Scientist: Which surface of this Planctomycetales thioredoxin does the nanobody cover? Here are the sequences.

Target: MNAINVNGTNFKEQVELANGPVLVDFWAPWCGPCRAMTGVVDEVAEAMDGQARVVKANVDETGSAAARYGIQAIPAFLVLEGGEVKERLTGVVTRETILDALRAHLSS

Starting nanobody: QVQLQESGGGLVQAGGSLRLSCAASGSISEIYSMTWYRQAPGKQREWVATMWRGGSAYYASSVEGRFTLSRDNAKNTVYLQMNSLKPEDTAVYYCNLWDEYAQYWGQGTQVTVSS

Predicted starting complex, target first:
């Protein structure tokens, strides 16, 4: 499955109240490196289907959420569980780096 | 090679207004965000407001409705209009800029709000 787009109206329900870990990709259409990451993020979403939710949050539409989580540079990736930051990645990162960050929070 | 210079701080009575400026100079590539932070003596630096390249602006709850960001792209300058100032707003205000790869900080400008 591809990553789900969220905005300010559904961020809480889709991200903070979700069961299990959520990867949040903070991005914007004017951000070239962010656009280059779209394929990587979709691959992560497919690999994690049924295990972790993957969402995309455009900073021009999710500004209160971006502010609450201290996002001032993009692309940025958070692993959240129950609204708590478990991992924080800033900048262009590899698919395996994102997968490793998510996988660290799947098992108990 | 980006340099940031804050200005516009000073002493003002409670209820008054100030406008801070943050001017960027040097080899400026694509600016992604410009952010104001503030730090009062003995406290941790706190986020005040961010303007994203796309034009959206977001504010800390303690200043929302009183502070407004704006920008002048021709001058590579962002402004923080601070209205209805309170003694709690007393701090050194710092400008932070992110481009694609790096962040840059100004030296800070003092704002003092007397009762």
């Amino acid at each position: 499955m591809n990553a789900i787009n969220v905005n300010g109206t559904n961020f809480k329900e889709q991200v903070e109240l979700a069961n299990g870990p959520v990867l949040v990709d903070f991005w914007a259409p004017w951000c070239g490196p962010c656009r280059a990451m779209t394929g990587v993020v979709d691959e992560v979403a497919e690999a994690m289907d049924g295990q972790a939710r993957v969402v995309k949050a455009n900073v021009d539409e999710t500004g209160s959420a971006a502010a609450r989580y201290g996002i001032q540079a993009i692309p940025a990736f958070l692993v959240l569980e129950g609204g708590e930051v478990k991992e924080r990645l800033t900048g262009v990162v590899t698919r395996e780096t994102i997968l490793d960050a998510l996988r660290a929070h799947l098992s108990s | 090679q980006v340099q940031l210079q804050e200005s516009g701080g000073g002493l003002v009575q409670a209820g008054g207004s100030l406008r801070l400026s943050c001017a960027a100079s040097g080899s400026i590539s694509e600016i992604y965000s410009m952010t104001w932070y503030r730090q009062a003596p003995g406290k941790q630096r706190e986020w005040v407001a961010t303007m994203w390249r796309g034009g959206s602006a977001y504010y800390a709850s303690s200043v929302e409705g009183r502070f407004t960001l704006s920008r002048d792209n021709a001058k590579n300058t962002v402004y923080l209009q601070m209205n209805s100032l309170k003694p709690e707003d007393t701090a050194v205000y710092y400008c932070n800029l992110w481009d694609e790869y790096a962040q840059y900080w100004g030296q800070g400008t003092q704002v003092t709000v007397s009762s």

Colleague: It covers the target's active-site region around Trp30, the stretch from Val59 to Ala67, and the loop from Ile71 to Ile74. Numbering runs sequentially along each chain, without an antibody scheme. Every structure and outcome here is predicted, and none is measured.

Scientist: How does the candidate with the binder's serine 33 to glutamate fare?

Colleague: It is computed to be strongly unfavorable. This CDR1 serine hydrogen-bonds to the backbone of target Gln72, and glutamate leaves no reliable pose. A longer, charged side chain probably cannot fit so near that backbone.

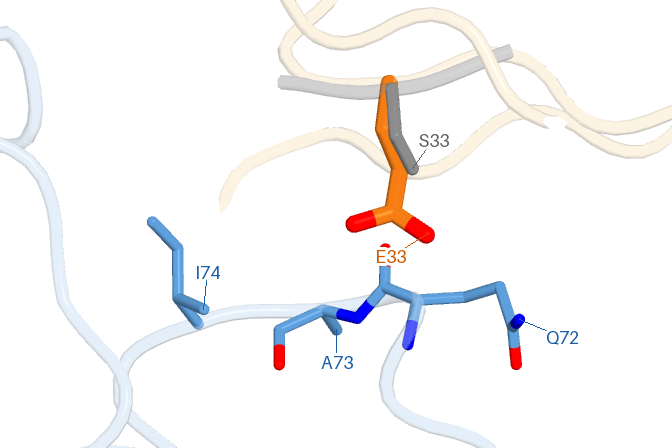
Serine 33 to glutamate, overlaid on the earlier pose near target Gln72, with the old side chain gray, the new orange and the target blue. Throughout, dashed lines are the polar contacts of just the one model drawn; the text follows the consensus of the predictions, so the two can differ.

Scientist: And tyrosine 32 to lysine, next door?

Colleague: That is far less likely to bind, by the model. The tyrosine rests against target Trp30 and Cys31, while the lysine version cannot be placed with confidence. This nonpolar patch may tolerate charge poorly.

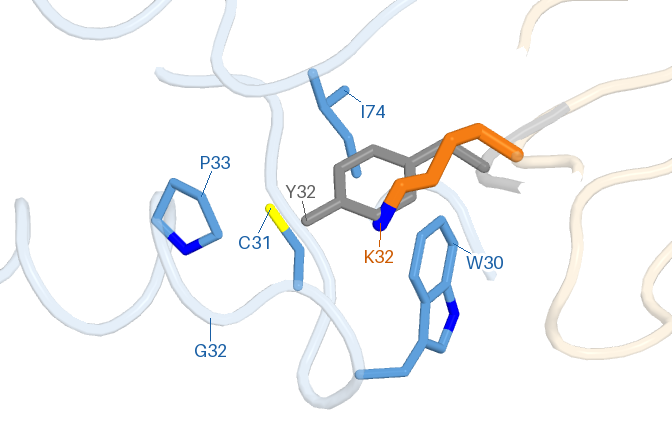
Tyrosine 32 to lysine, with target Trp30 and Cys31.

Scientist: What about arginine 53 to isoleucine, in CDR2?

Colleague: The mutation is computed to be very unfavorable. Arginine lies against target Trp30, and with isoleucine the binding position becomes uncertain. A short, branched side chain presumably cannot replace arginine's reach and flat, charged tip, which suit an aromatic ring.

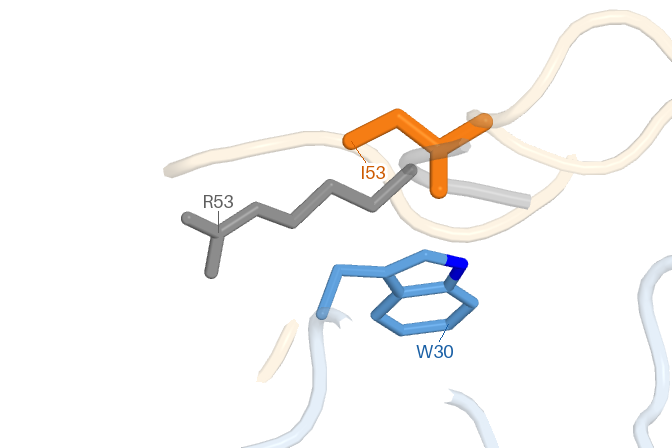
Arginine 53 to isoleucine, with target Trp30.

Scientist: Tyrosine 58 to arginine?

Colleague: By the model, binding becomes much less likely. This CDR2 tyrosine hydrogen-bonds to the backbone of target Val59 and Asp60 and touches Gly63. Arginine yields no dependable pose, perhaps because a flexible chain holds this loop less well than a ring.

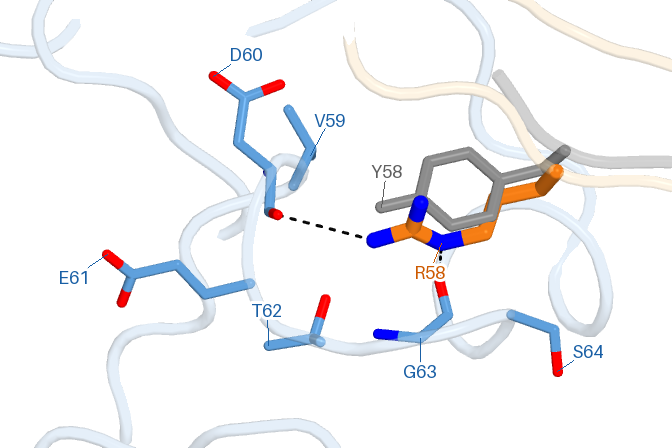
Tyrosine 58 to arginine, with target Val59, Asp60 and Gly63.

Scientist: In CDR3, glutamate 100 to phenylalanine?

Colleague: This is computed to be favorable, and the candidate becomes the working design. Both side chains touch target Pro33, but an aromatic face plausibly suits proline's nonpolar ring better than a carboxylate does.

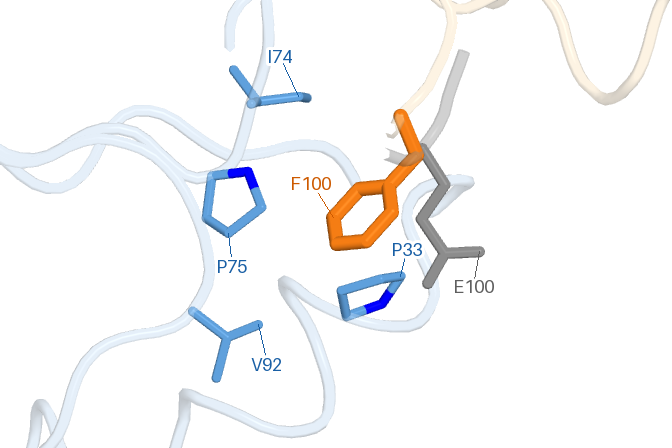
Glutamate 100 to phenylalanine, with target Pro33 and Ile74.

Scientist: What does glycine 54 to tryptophan do?

Colleague: It makes binding far less likely, by the model. This CDR2 glycine only grazes target Trp30 and Asp60, yet tryptophan leaves the complex ill defined. There may be no room, or the loop may need glycine's flexibility.

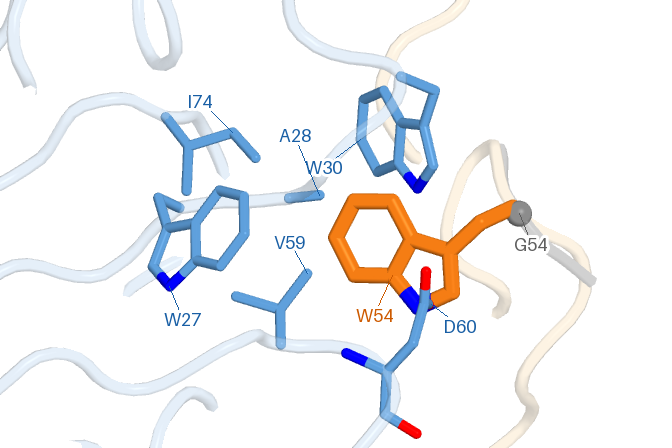
Glycine 54 to tryptophan, overlaid on the earlier pose near target Trp30 and Asp60.

Scientist: And tyrosine 32 to phenylalanine?

Colleague: Computed to be unfavorable. In the working design, tyrosine touches target Trp30, Cys31 and Ile74. Phenylalanine, lacking the hydroxyl, loses the Ile74 contact, which may account for the decline.

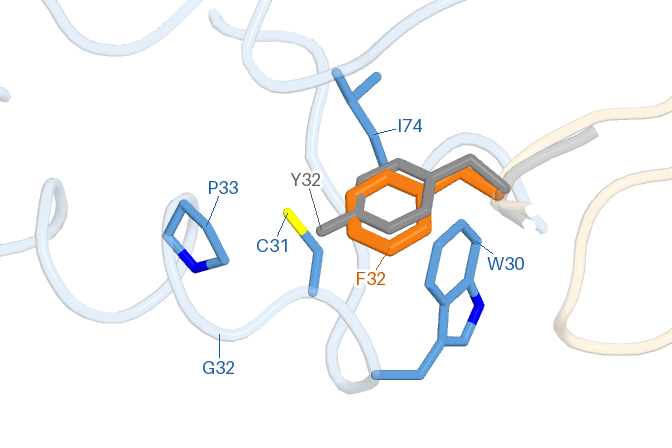
Tyrosine 32 to phenylalanine, with target Trp30, Cys31 and Ile74.

Scientist: Suppose we combine serine 33 to glutamine, glycine 54 to methionine, serine 56 to lysine and tryptophan 98 to threonine.

Colleague: The set is computed to be highly unfavorable, and no trustworthy pose emerges. Besides altering positions 33 and 54, it removes Ser56, which hydrogen-bonds to target Asp60, and Trp98, which covers target Gln72 and Ala73. No single mutation can be blamed.

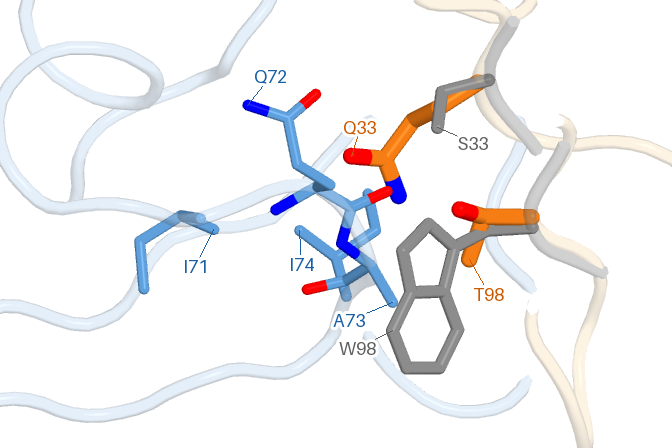
Serine 33 to glutamine and tryptophan 98 to threonine, overlaid on the earlier pose near target Gln72 and Ala73.

Scientist: How about tyrosine 32 to tryptophan?

Colleague: This candidate is less likely to bind, by the model. Tryptophan keeps tyrosine's contacts with target Trp30, Cys31 and Ile74 and adds Pro33, so the contacts do not explain the result.

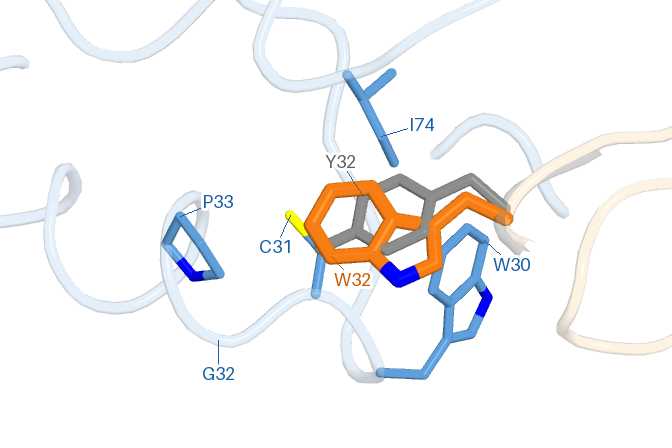
Tyrosine 32 to tryptophan, with target Trp30, Cys31, Pro33 and Ile74.

Scientist: Threonine 50 to methionine, in CDR2?

Colleague: It is computed to be about neutral, so the working design stands. Threonine's hydrogen bond to target Gln72 gives way to packing. The binder's Asn96 gains a hydrogen bond to Gln72 and its Trp52 reaches target Ala66, while its Tyr58 loses the bond to the Asp60 backbone. These shifts may cancel out.

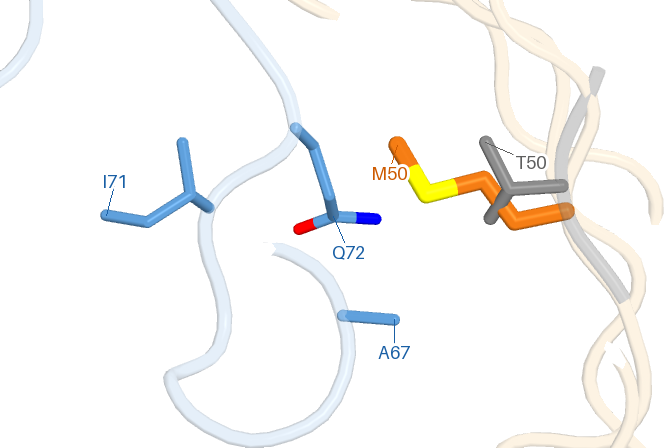
Threonine 50 to methionine, with target Ala67, Ile71 and Gln72.

Scientist: And glycine 54 to lysine?

Colleague: The model makes binding much less likely. Glycine's glancing contact with target Trp30 and Asp60 is replaced by no clear arrangement. Even a charge that complements Asp60 fails to help, which suggests a limit of space or backbone shape.

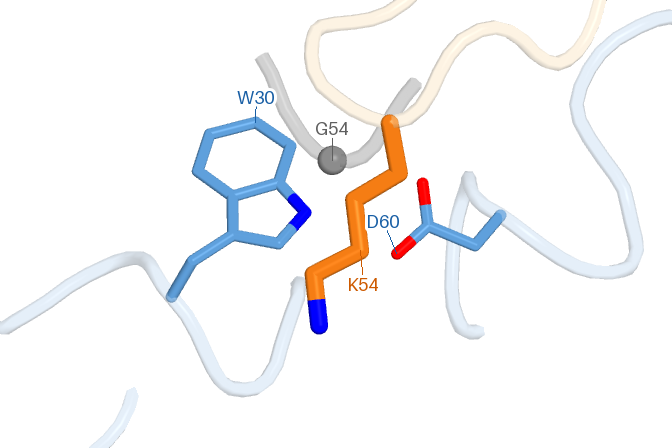
Glycine 54 to lysine, with target Trp30 and Asp60.

Scientist: What happens with tryptophan 52 to glycine?

Colleague: That is computed to be severely unfavorable. This CDR2 tryptophan spans target Trp30, Val59, Ile71, Gln72 and Ile74, and without it the nanobody has no assured placement. Removing the ring probably empties the hydrophobic center of the interface.

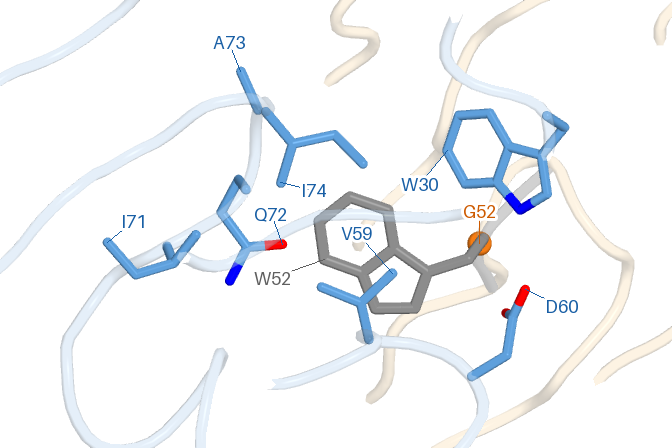
Tryptophan 52 to glycine, overlaid on the earlier pose among target Trp30, Val59 and Ile74.

Scientist: Tyrosine 58 to histidine?

Colleague: More likely to bind, by the model, so this becomes the working design, with Phe100 retained. Tyrosine bonded to the backbone of target Val59 and Asp60 and touched Gly63 and Ser64. Histidine bonds to the Val59 and Gly63 backbone and lies against Asp60 and Gly63, while the binder's framework Trp47 picks up Ser64. A smaller polar ring seems to fit this loop better.

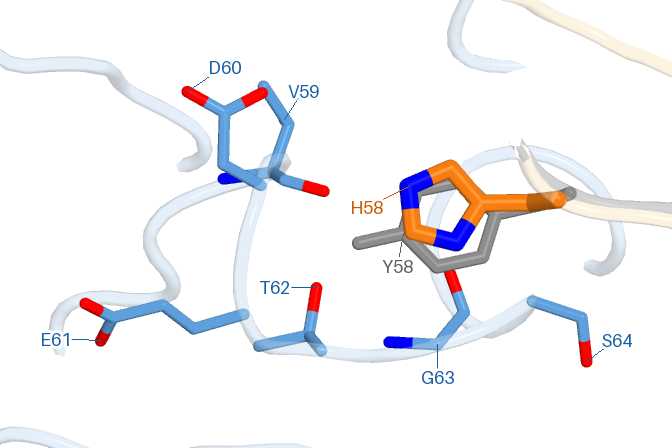
Tyrosine 58 to histidine, with target Val59, Asp60, Gly63 and Ser64.

Scientist: Now take glutamate 30 to glycine, tyrosine 32 to isoleucine, phenylalanine 100 to glutamate and alanine 102 to glycine together.

Colleague: The combination is computed to be favorable and is carried forward, along with His58. Isoleucine keeps target Trp30 and trades Cys31 and Ile74 for Ala73, so position 32 need not be aromatic. The restored Glu100 gives up target Pro33, and binder positions 30 and 102 make no lasting contact before or after. The gain cannot be assigned to any one mutation.

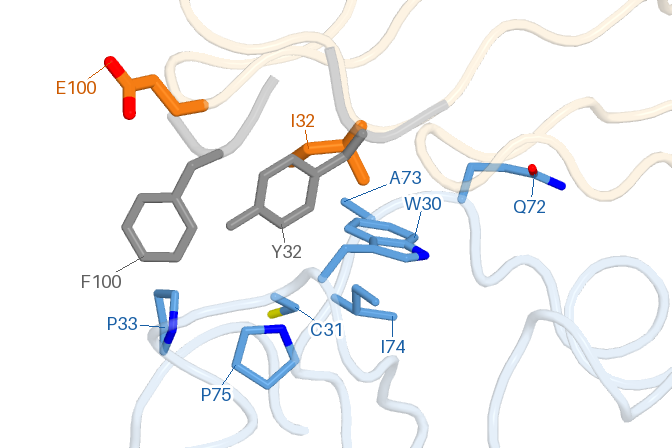
Tyrosine 32 to isoleucine and phenylalanine 100 to glutamate, with target Trp30, Pro33 and Ala73.

Scientist: What about glycine 54 to aspartate?

Colleague: It is computed to be strongly unfavorable. Glycine now just brushes target Trp30, and aspartate leaves the pose in doubt. With aromatic, positive and negative replacements all faring badly, the likely requirement is glycine itself.

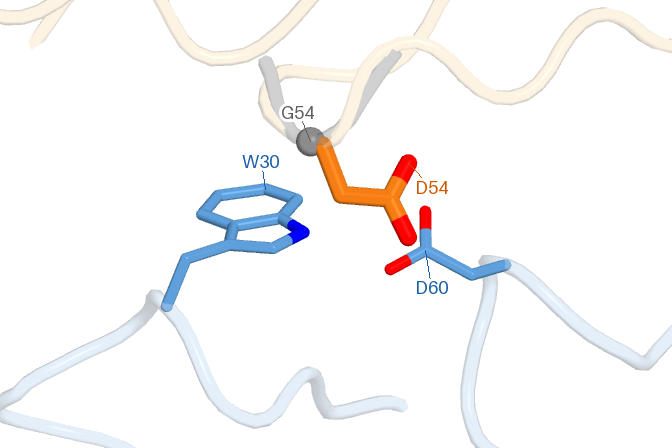
Glycine 54 to aspartate, overlaid on the earlier pose near target Trp30 and Asp60.

Scientist: Serine 56 to asparagine, also in CDR2?

Colleague: By the model, that is far less likely to bind. Asparagine, like serine, touches and hydrogen-bonds to target Asp60. The binder's His58 loses its packing against Asp60, while its Trp52 gains target Ile71. The larger amide may crowd the loop, but these small shifts hardly explain so large a drop.

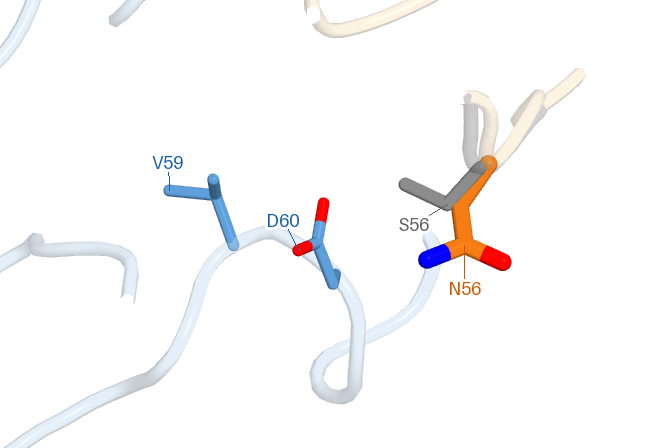
Serine 56 to asparagine, with target Val59 and Asp60.

Scientist: And threonine 50 to histidine, tryptophan 52 to threonine, histidine 58 to tyrosine and tryptophan 98 to tyrosine, all at once?

Colleague: Together they are computed to be very unfavorable, with no convincing pose. The original residues held target Gln72, the Val59 backbone and the hydrophobic surface around Trp30 and Ile74. Losing the binder's Trp52 could suffice, given the glycine result, but the effects cannot be separated.

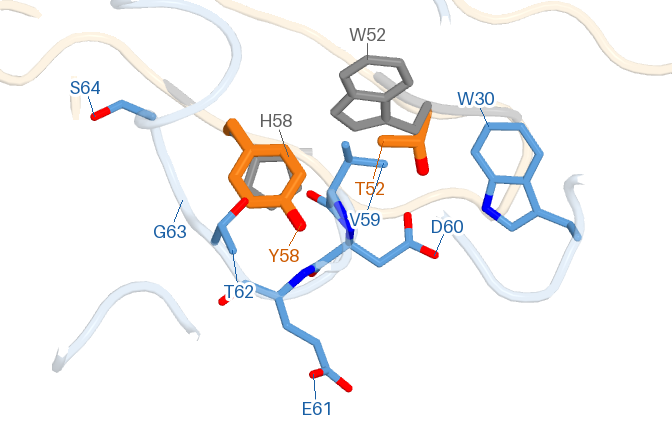
Tryptophan 52 to threonine and histidine 58 to tyrosine, overlaid on the earlier pose near target Trp30, Val59 and Asp60.

Scientist: Histidine 58 to serine?

Colleague: Binding becomes less likely, by the model. Histidine bonds to the backbone of target Val59 and rests on Asp60 and Gly63, whereas serine touches only Ser64. It is probably too short to reach that backbone.

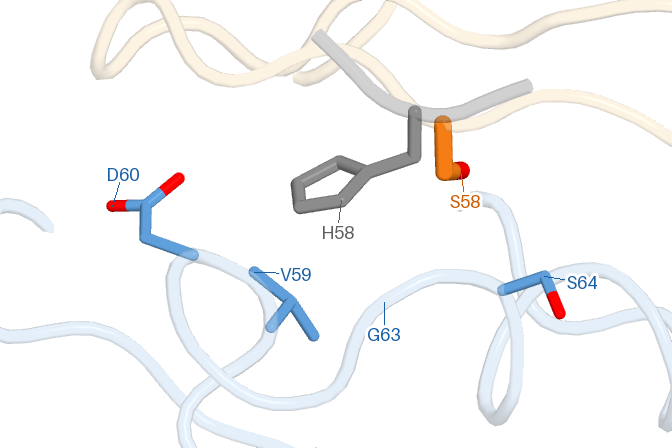
Histidine 58 to serine, with target Val59, Asp60, Gly63 and Ser64.

Scientist: And histidine 58 to arginine?

Colleague: This mutation is computed to be unfavorable. In this background arginine does find a pose, touching target Gly63 and bonding to the Asp60 and Gly63 backbone instead of Val59. The binder's Thr35 gains packing on target Gln72, but its Trp47 loses Ser64. Hydrogen bonds alone apparently cannot replace the compact ring's fit.

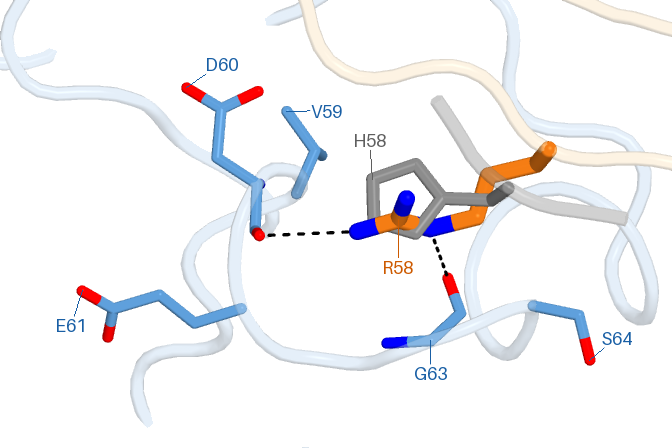
Histidine 58 to arginine, with target Val59, Asp60, Gly63 and Ser64.

Scientist: Which design comes out best overall?

Colleague: The one carrying glutamate 30 to glycine, tyrosine 32 to isoleucine, tyrosine 58 to histidine and alanine 102 to glycine. By the model, it is far more likely to bind than the starting nanobody, and its interface is confidently predicted.

Final nanobody: QVQLQESGGGLVQAGGSLRLSCAASGSISGIISMTWYRQAPGKQREWVATMWRGGSAHYASSVEGRFTLSRDNAKNTVYLQMNSLKPEDTAVYYCNLWDEYGQYWGQGTQVTVSS

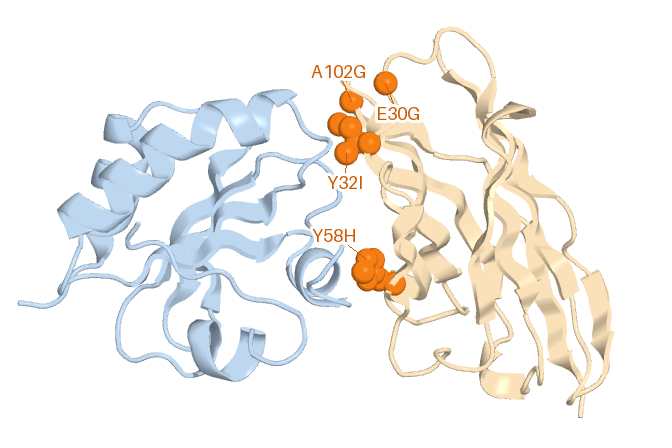
The whole final complex, with the target pale blue, the binder pale orange and side chains that differ from the start as orange spheres.

Scientist: So what does this target want from a binder?

Colleague: The predictions favor surrounding the target's Trp30 with a large aromatic at binder position 52, arginine at 53 and an uncharged residue at 32, where isoleucine serves in the best design. Trp52 also reaches target Val59 and Ile74. Target Gln72 takes hydrogen bonds from the binder's small Ser33, Thr35 and Thr50, though methionine is tolerated at 50. The target's Val59 to Gly63 loop suits serine at 56 and a compact polar ring at 58. The binder's Trp47 and Trp98 cover target Ala67 and Ala73 respectively, though neither is varied alone.

The predictions argue against replacing the binder's Gly54, enlarging Ser33 or Ser56, shrinking Trp52, or putting lysine at 32, isoleucine at 53, or arginine or serine at 58.